# A nanobody against a Microcoleus Uma2 family endonuclease

Target, a Uma2 family endonuclease from an unclassified Microcoleus (possibly a single domain): MPYSANLKFRCVRPDSTVDFDRDVKVPNYARSGIQEVWLWDLEENCLEVYRQPTINGYTSIQKFERGQQISPLAFPDFVVSIDLILG

Starting nanobody (VHH): QVQLQESGGGLVQAGDSLRLSCAASGRNLIVLIMGWFRQAPGKEREFVAASGLTERVADSVKGRFTISRNNAKNTVYLQMNSLKPEDTAVYYCVAFFLERGASSGRAIMIIYWGQGTQVTVSS

Backbone model:
């Protein structure tokens, strides 16, 4: 395995094998018109937020790490700290 | 696979009350927030109430509407008292769900909207 510091943000690692969540589930949610999906990797402490669905997938993808905050679009006053979610 | 089932809408007169219900169902479902939005004809969808860590109710309906939740049934209720014609709208249930990802140590959180239930308040 390569040096672990180079892999601390697996949500952004470019060479992953087929990832059922990213490659199948998330695109299917976009085609179904689901407005917002969060893909959360509890082991890597990272979060991908998908918004603006189209038949070709989401056009907005934002990545969040420990120390950052985000709110769901429908509940802007519900602020979620990535540290708190990851525990 | 995840479903929101709304009920309780209808036609009422000004001053009447209605109680809306929304039940969430699905396998391995954890519901973080449930709430209600409404959309009157020609207007944008607007927030009404939500129940999560705390309950919040929009200022426009504060004192008349209350929200409550039965966690055992994954059901949220909107009690609407002293209804006015301007409360006429389609009321949408909205929920923020947590699902298990396909990979171990993964979670997927989804905002899902119900199909809506019509509330009509005649003067």
């Amino acid at each position: 395995m390569p040096y672990s510091a180079n892999l601390k943000f697996r949500c952004v690692r470019p060479d992953s094998t087929v990832d059922f969540d990213r490659d199948v589930k998330v695109p299917n949610y976009a085609r179904s018109g689901i407005q917002e999906v969060w893909l959360w990797d509890l082991e890597e402490n990272c979060l991908e937020v998908y918004r603006q669905p189209t038949i070709n997938g989401y056009t907005s993808i934002q990545k969040f790490e420990r120390g950052q905050q985000i709110s769901p679009l429908a509940f802007p006053d519900f602020v979620v700290s990535i540290d708190l979610i990851l525990g | 696979q995840v479903q929101l089932q709304e009920s309780g809408g209808g036609l009422v007169q000004a001053g009447d009350s209605l109680r809306l219900s929304c039940a969430a169902s699905g396998r391995n479902l954890i519901v973080l927030i449930m709430g209600w939005f409404r959309q009157a004809p020609g207007k944008e969808r607007e927030f009404v109430a939500a129940s999560g860590l705390t309950e919040r109710v929009a200022d426009s309906v504060k004192g008349r509407f209350t929200i409550s939740r039965n966690n055992a049934k994954n059901t949220v209720y909107l009690q609407m008292n002293s209804l006015k014609p301007e409360d006429t709208a389609v009321y949408y249930c909205v929920a923020f769900f947590l699902e298990r990802g396909a990979s171990s140590g993964r979670a997927i959180m989804i905002i899902y909207w119900g199909q809506g239930t019509q509330v009509t308040v005649s003067s």

Numbering is sequential along each chain, not by an antibody scheme, and substitutions are always in the binder. The binder's CDR3 pairs backbone to backbone with the target strand E36–D41, and its R106 sits among the target's acidic D19, D21 and D41. CDR1, CDR2 and the framework help cover a hydrophobic target patch formed by P72, A74, F75 and F78. All structures and binding effects here are computed and would need testing at the bench.

## The hydrophobic patch and the strand edge

The binder bearing I33M/I111M is predicted to engage the target less tightly than the starting design does. M33 keeps target F78 but loses F75. M111 reaches F75 but gives up the backbone hydrogen bond to target E36, and CDR3's bonds to target K25 and Y29 also go, suggesting a loosened loop.

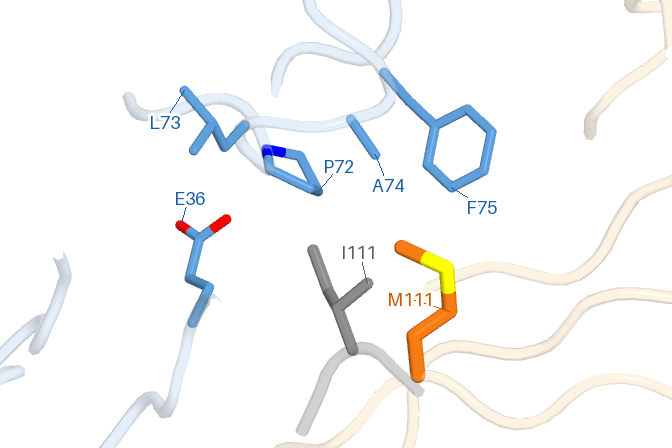
I111M beside target E36, P72, A74 and F75, with the old side chain gray, the new one orange and target residues blue. These views use one predicted model apiece and draw its polar contacts as dashes; the description keeps to bonds found in a majority of the models.

Introduce L53W/F96Y and what you get is a large predicted improvement in binding. The broader W53 ring covers target V80 as well as F78. F96 touched target W38 and P72; Y96 lies against E36, P72, A74 and F75 and hydrogen-bonds to E36 and the L73 and A74 backbone, as its added hydroxyl allows. Binder F37 and F47 also meet F75. Either substitution could be responsible, and both are carried forward.

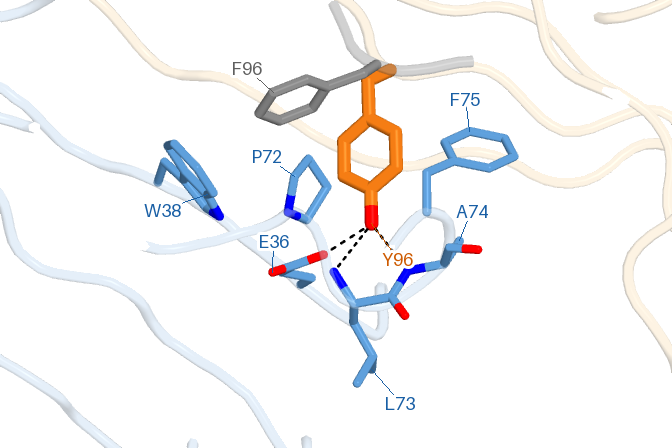
F96Y among target E36, W38 and P72–F75.

S104E/I111K falls far short of the best design so far in predicted binding. S104 hydrogen-bonded to target R13 and E43, whereas E104 only grazes E43, a like charge. K111 keeps the backbone bond to target E36 and adds a bond to Q35, so the contacts point more toward position 104, though neither change is isolated.

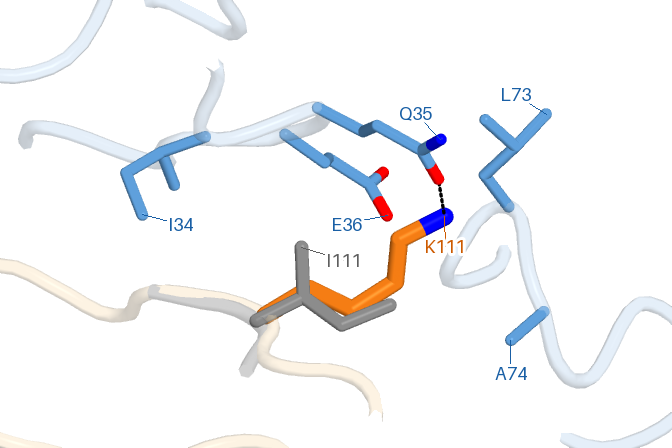
I111K near target I34, Q35 and E36.

## The acidic cluster and its CDR3 neighbors

With R106K/M109L, predicted binding comes out far weaker than for the best design so far. Lysine keeps salt bridges to target D19 and D41 but loses those arginine made to D21 and, as a hydrogen bond, to the C11 backbone. Its single amine probably cannot span the cluster as a guanidinium does. L109 touches target W38 and W40 just as methionine did.

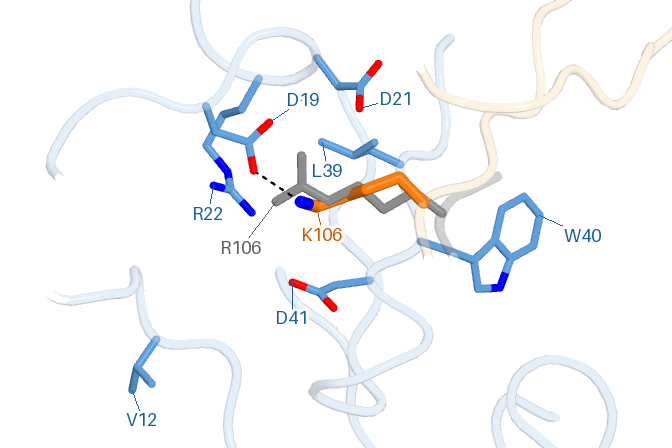
R106K among target D19, D21, R22 and D41.

The binder bearing I33W/I108T is modelled to hold the target far less tightly than the best design so far. W33 adds target P72 and V80 to isoleucine's F75 and F78, but binder T54 loses F78 and S104 loses its hydrogen bonds. T108 still touches target L39, with less nonpolar surface. Crowding by the tryptophan or poorer burial of the threonine could explain the loss.

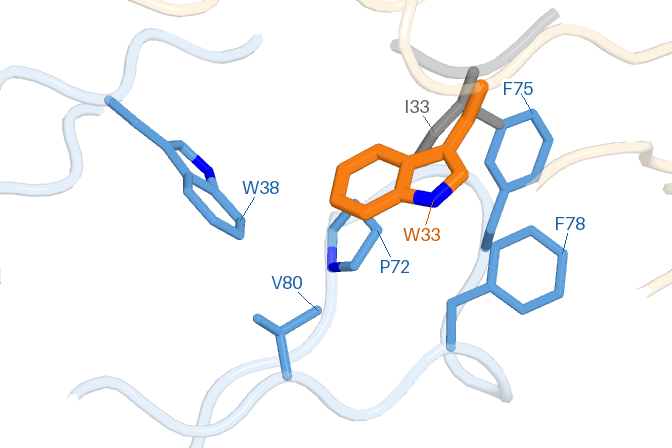
I33W against target P72, F75, F78 and V80.

Introducing F97I/A107G improves predicted binding, and both are carried forward. Position 97 has no stable target contact before or after. G107 keeps the backbone bond to target W40 without alanine's side-chain contact, while binder R106 gains a salt bridge to target E44 and I110 reaches V37. The loop may settle differently, but the local contacts do not explain the gain.

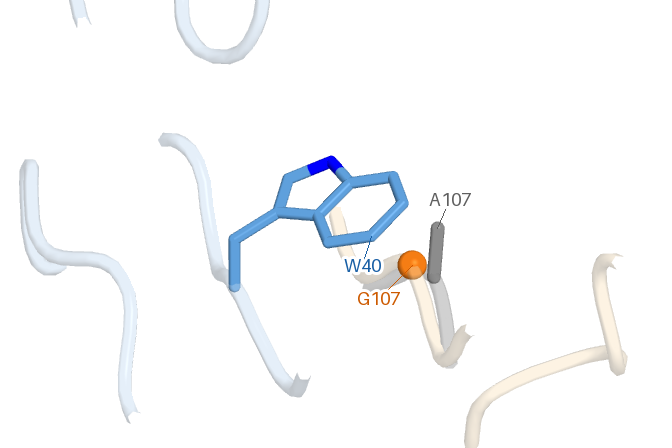
A107G beside target W40.

R100Y/R106E greatly underperforms the best design so far in the prediction, and the binder cannot be placed reliably on the target. R100 had a backbone bond to target K25, and R106 bridged D19, D21, D41 and E44. A glutamate among these carboxylates would be expected to repel them.

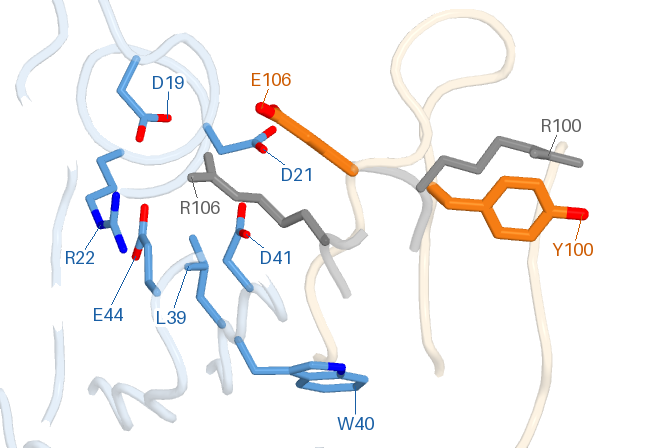
R100Y/R106E laid onto the earlier design's pose, near target D19, D21, D41 and E44.

With L29F/G105N, computed binding is about equal to that of the best design so far. Binder position 29 stays off the interface. N105 retains glycine's backbone bond to target L42, rests against that residue and hydrogen-bonds to E43, for no net benefit in this pairing.

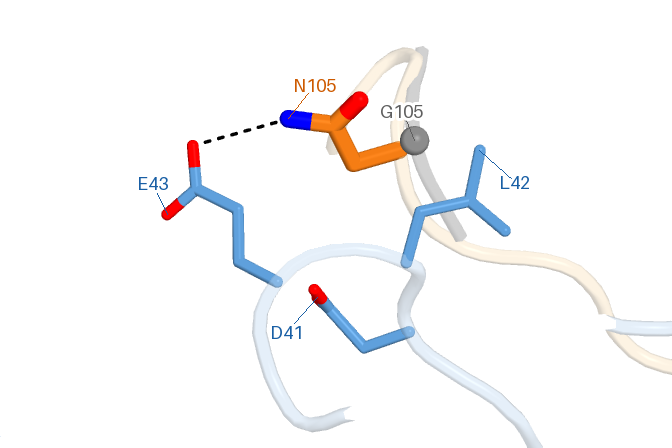
G105N beside target D41, L42 and E43.

## The two ends of the paired strand

The binder bearing Y96S/G101R is predicted to engage the target about as tightly as the best design so far. Serine loses the tyrosine's hydrogen bonds and only brushes target F75. R101 forms a salt bridge with target D21, which glycine hardly reached. A gain at one site may offset a loss at the other.

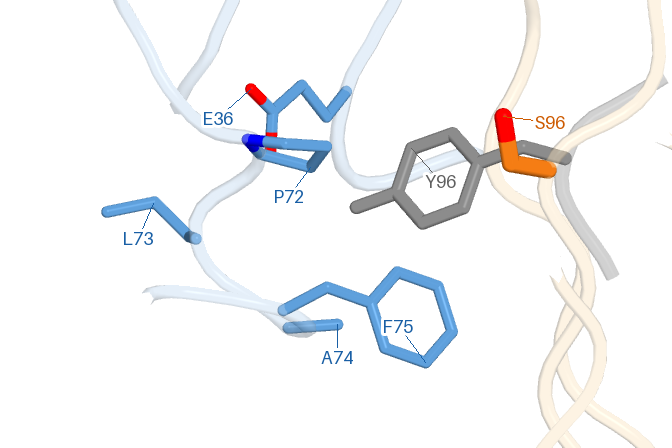
Y96S near target E36 and P72–F75.

Introduce G105N/I111Q and predicted binding improves, so both are carried forward. N105 again hydrogen-bonds to target E43. Q111 keeps isoleucine's backbone bond and side-chain contact with target E36 but leaves Q35. Since G105N brought no gain alongside L29F, the glutamine may matter, perhaps because a neutral amide suits this polar edge.

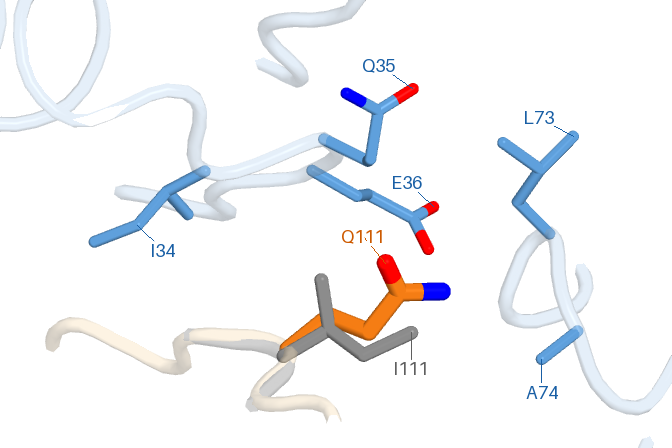
I111Q near target I34, Q35 and E36.

Y96V/Y112I underperforms the best design so far in computed binding. Valine still touches target P72 and F75 but cannot make tyrosine's hydrogen bonds, and binder Q111 shifts toward target A74. Position 112 only skims target I34 either way. The lost bonds are a plausible cause, here with no new salt bridge to offset them.

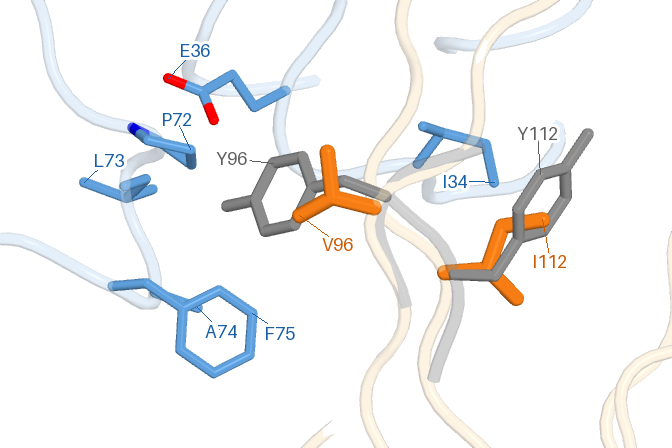
Y96V/Y112I near target I34, E36 and P72–F75.

## Around target W40

With L98V/S103N, predicted binding comes out level with the best design so far. The shorter V98 still leans on target W40, and N103, like serine, has only marginal contact with target D41.

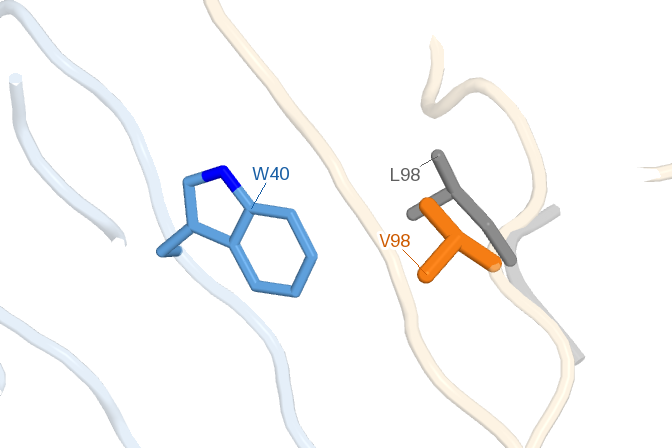
L98V beside target W40.

The binder bearing G107E/I108M is expected to bind about as tightly as the best design so far. E107 keeps the backbone bond to target W40 and lays its side chain against it, so glycine appears dispensable. M108 extends from target D21 to Y29 and L39, while binder R106 loses some packing against D41.

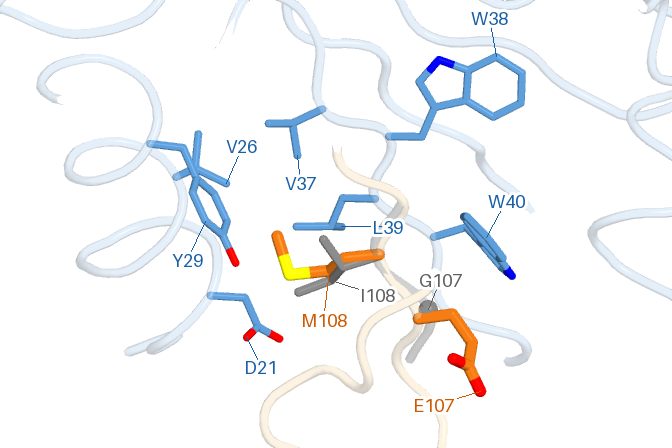
G107E/I108M among target D21, Y29, L39 and W40.

Introducing R106F/G107D brings a large decline in predicted binding. F106 fits among target D19, D21, R22, L39 and D41 but forms none of arginine's salt bridges, and binder N105 loses its bond to target E43. D107 contacts target W40 as the tolerated glutamate did, which makes the missing arginine the likelier cause.

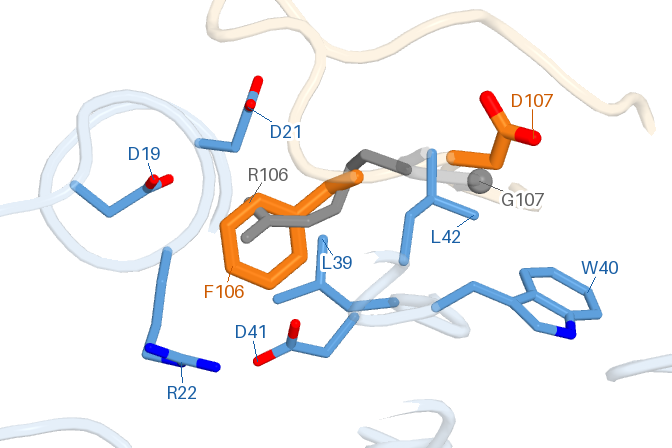
R106F/G107D among target D19, D21, W40 and D41.

## CDR2 and the flanks of CDR3

A50V/Y112F performs like the best design so far in the prediction. V50 keeps target F75 but loses alanine's contact with F78, and binder T54 and R56 also stop touching F78, at no apparent cost. F112 remains at the fringe of target I34.

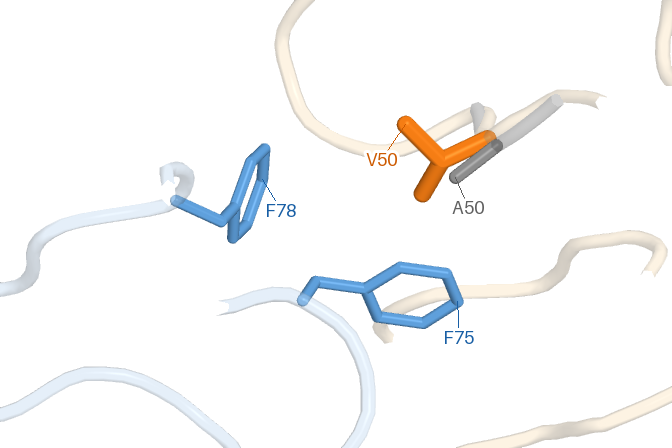
A50V beside target F75 and F78.

With R106H/Y112K, predicted binding is weaker than for the best design so far. H106 touches target V18 and hydrogen-bonds to D21, but this shorter, mostly neutral side chain makes no salt bridges, which probably explains the drop. K112, like tyrosine, scarcely meets target I34.

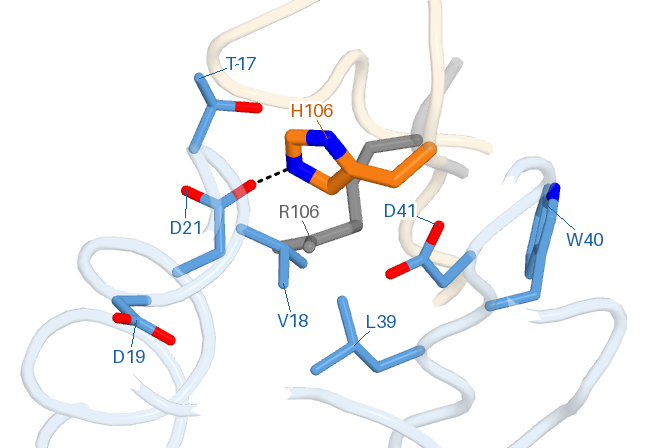
R106H near target V18, D19, D21 and D41.

The binder bearing W53M/L98Y is computed to engage the target about as tightly as the best design so far. M53 only brushes target F78, V79 and V80, where tryptophan sat firmly against F78 and V80. Y98 takes over leucine's contact with target W40, and binder L32 gains W38. Either the tryptophan is dispensable or these changes compensate.

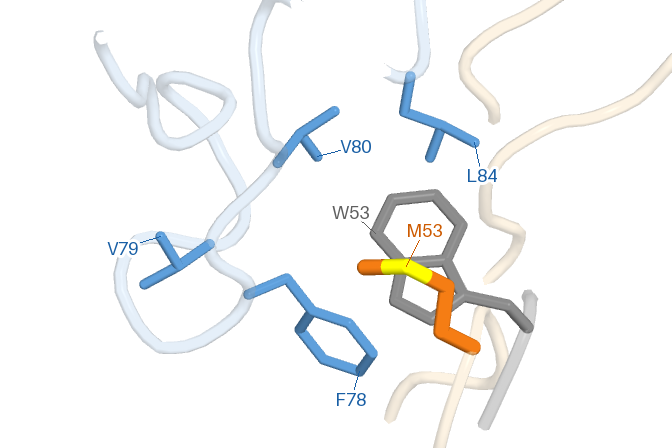
W53M near target F78, V79 and V80.

## What the target wants

The best design overall carries L53W/F96Y/F97I/G105N/A107G/I111Q. It is predicted to bind far better than the starting nanobody, with a confidently modelled interface.

Its sequence: QVQLQESGGGLVQAGDSLRLSCAASGRNLIVLIMGWFRQAPGKEREFVAASGWTERVADSVKGRFTISRNNAKNTVYLQMNSLKPEDTAVYYCVAYILERGASSNRGIMIQYWGQGTQVTVSS

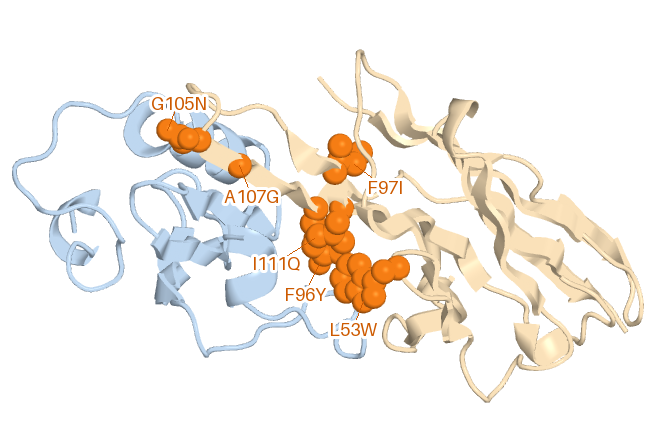
The final complex, with the target pale blue, the binder pale orange and side chains that differ from the start as orange spheres.

The predictions favor arginine at binder position 106, bridging target D19, D21, D41 and E44. Every design that replaces it fares worse, although each includes a second substitution. They also favor a CDR3 whose backbone pairs with target L42, W40, W38 and E36 through positions 105, 107, 109 and 111, with neutral amides at 105 and 111 in the best design.

At the hydrophobic patch, the predictions favor nonpolar cover of target F75 and F78, including binder I33, together with W53 and a Y96 that can hydrogen-bond at the patch's rim. Those two aromatics arrive together, and each is replaced in one design without a net predicted loss. Binder positions 50, 98 and 103 appear tolerant.

Besides losing R106, the changes to be wary of are glutamate at 104 beside target E43, methionine or tryptophan at 33, threonine at 108, and methionine or lysine at 111. All occur in pairs predicted to weaken binding, so their individual costs remain uncertain.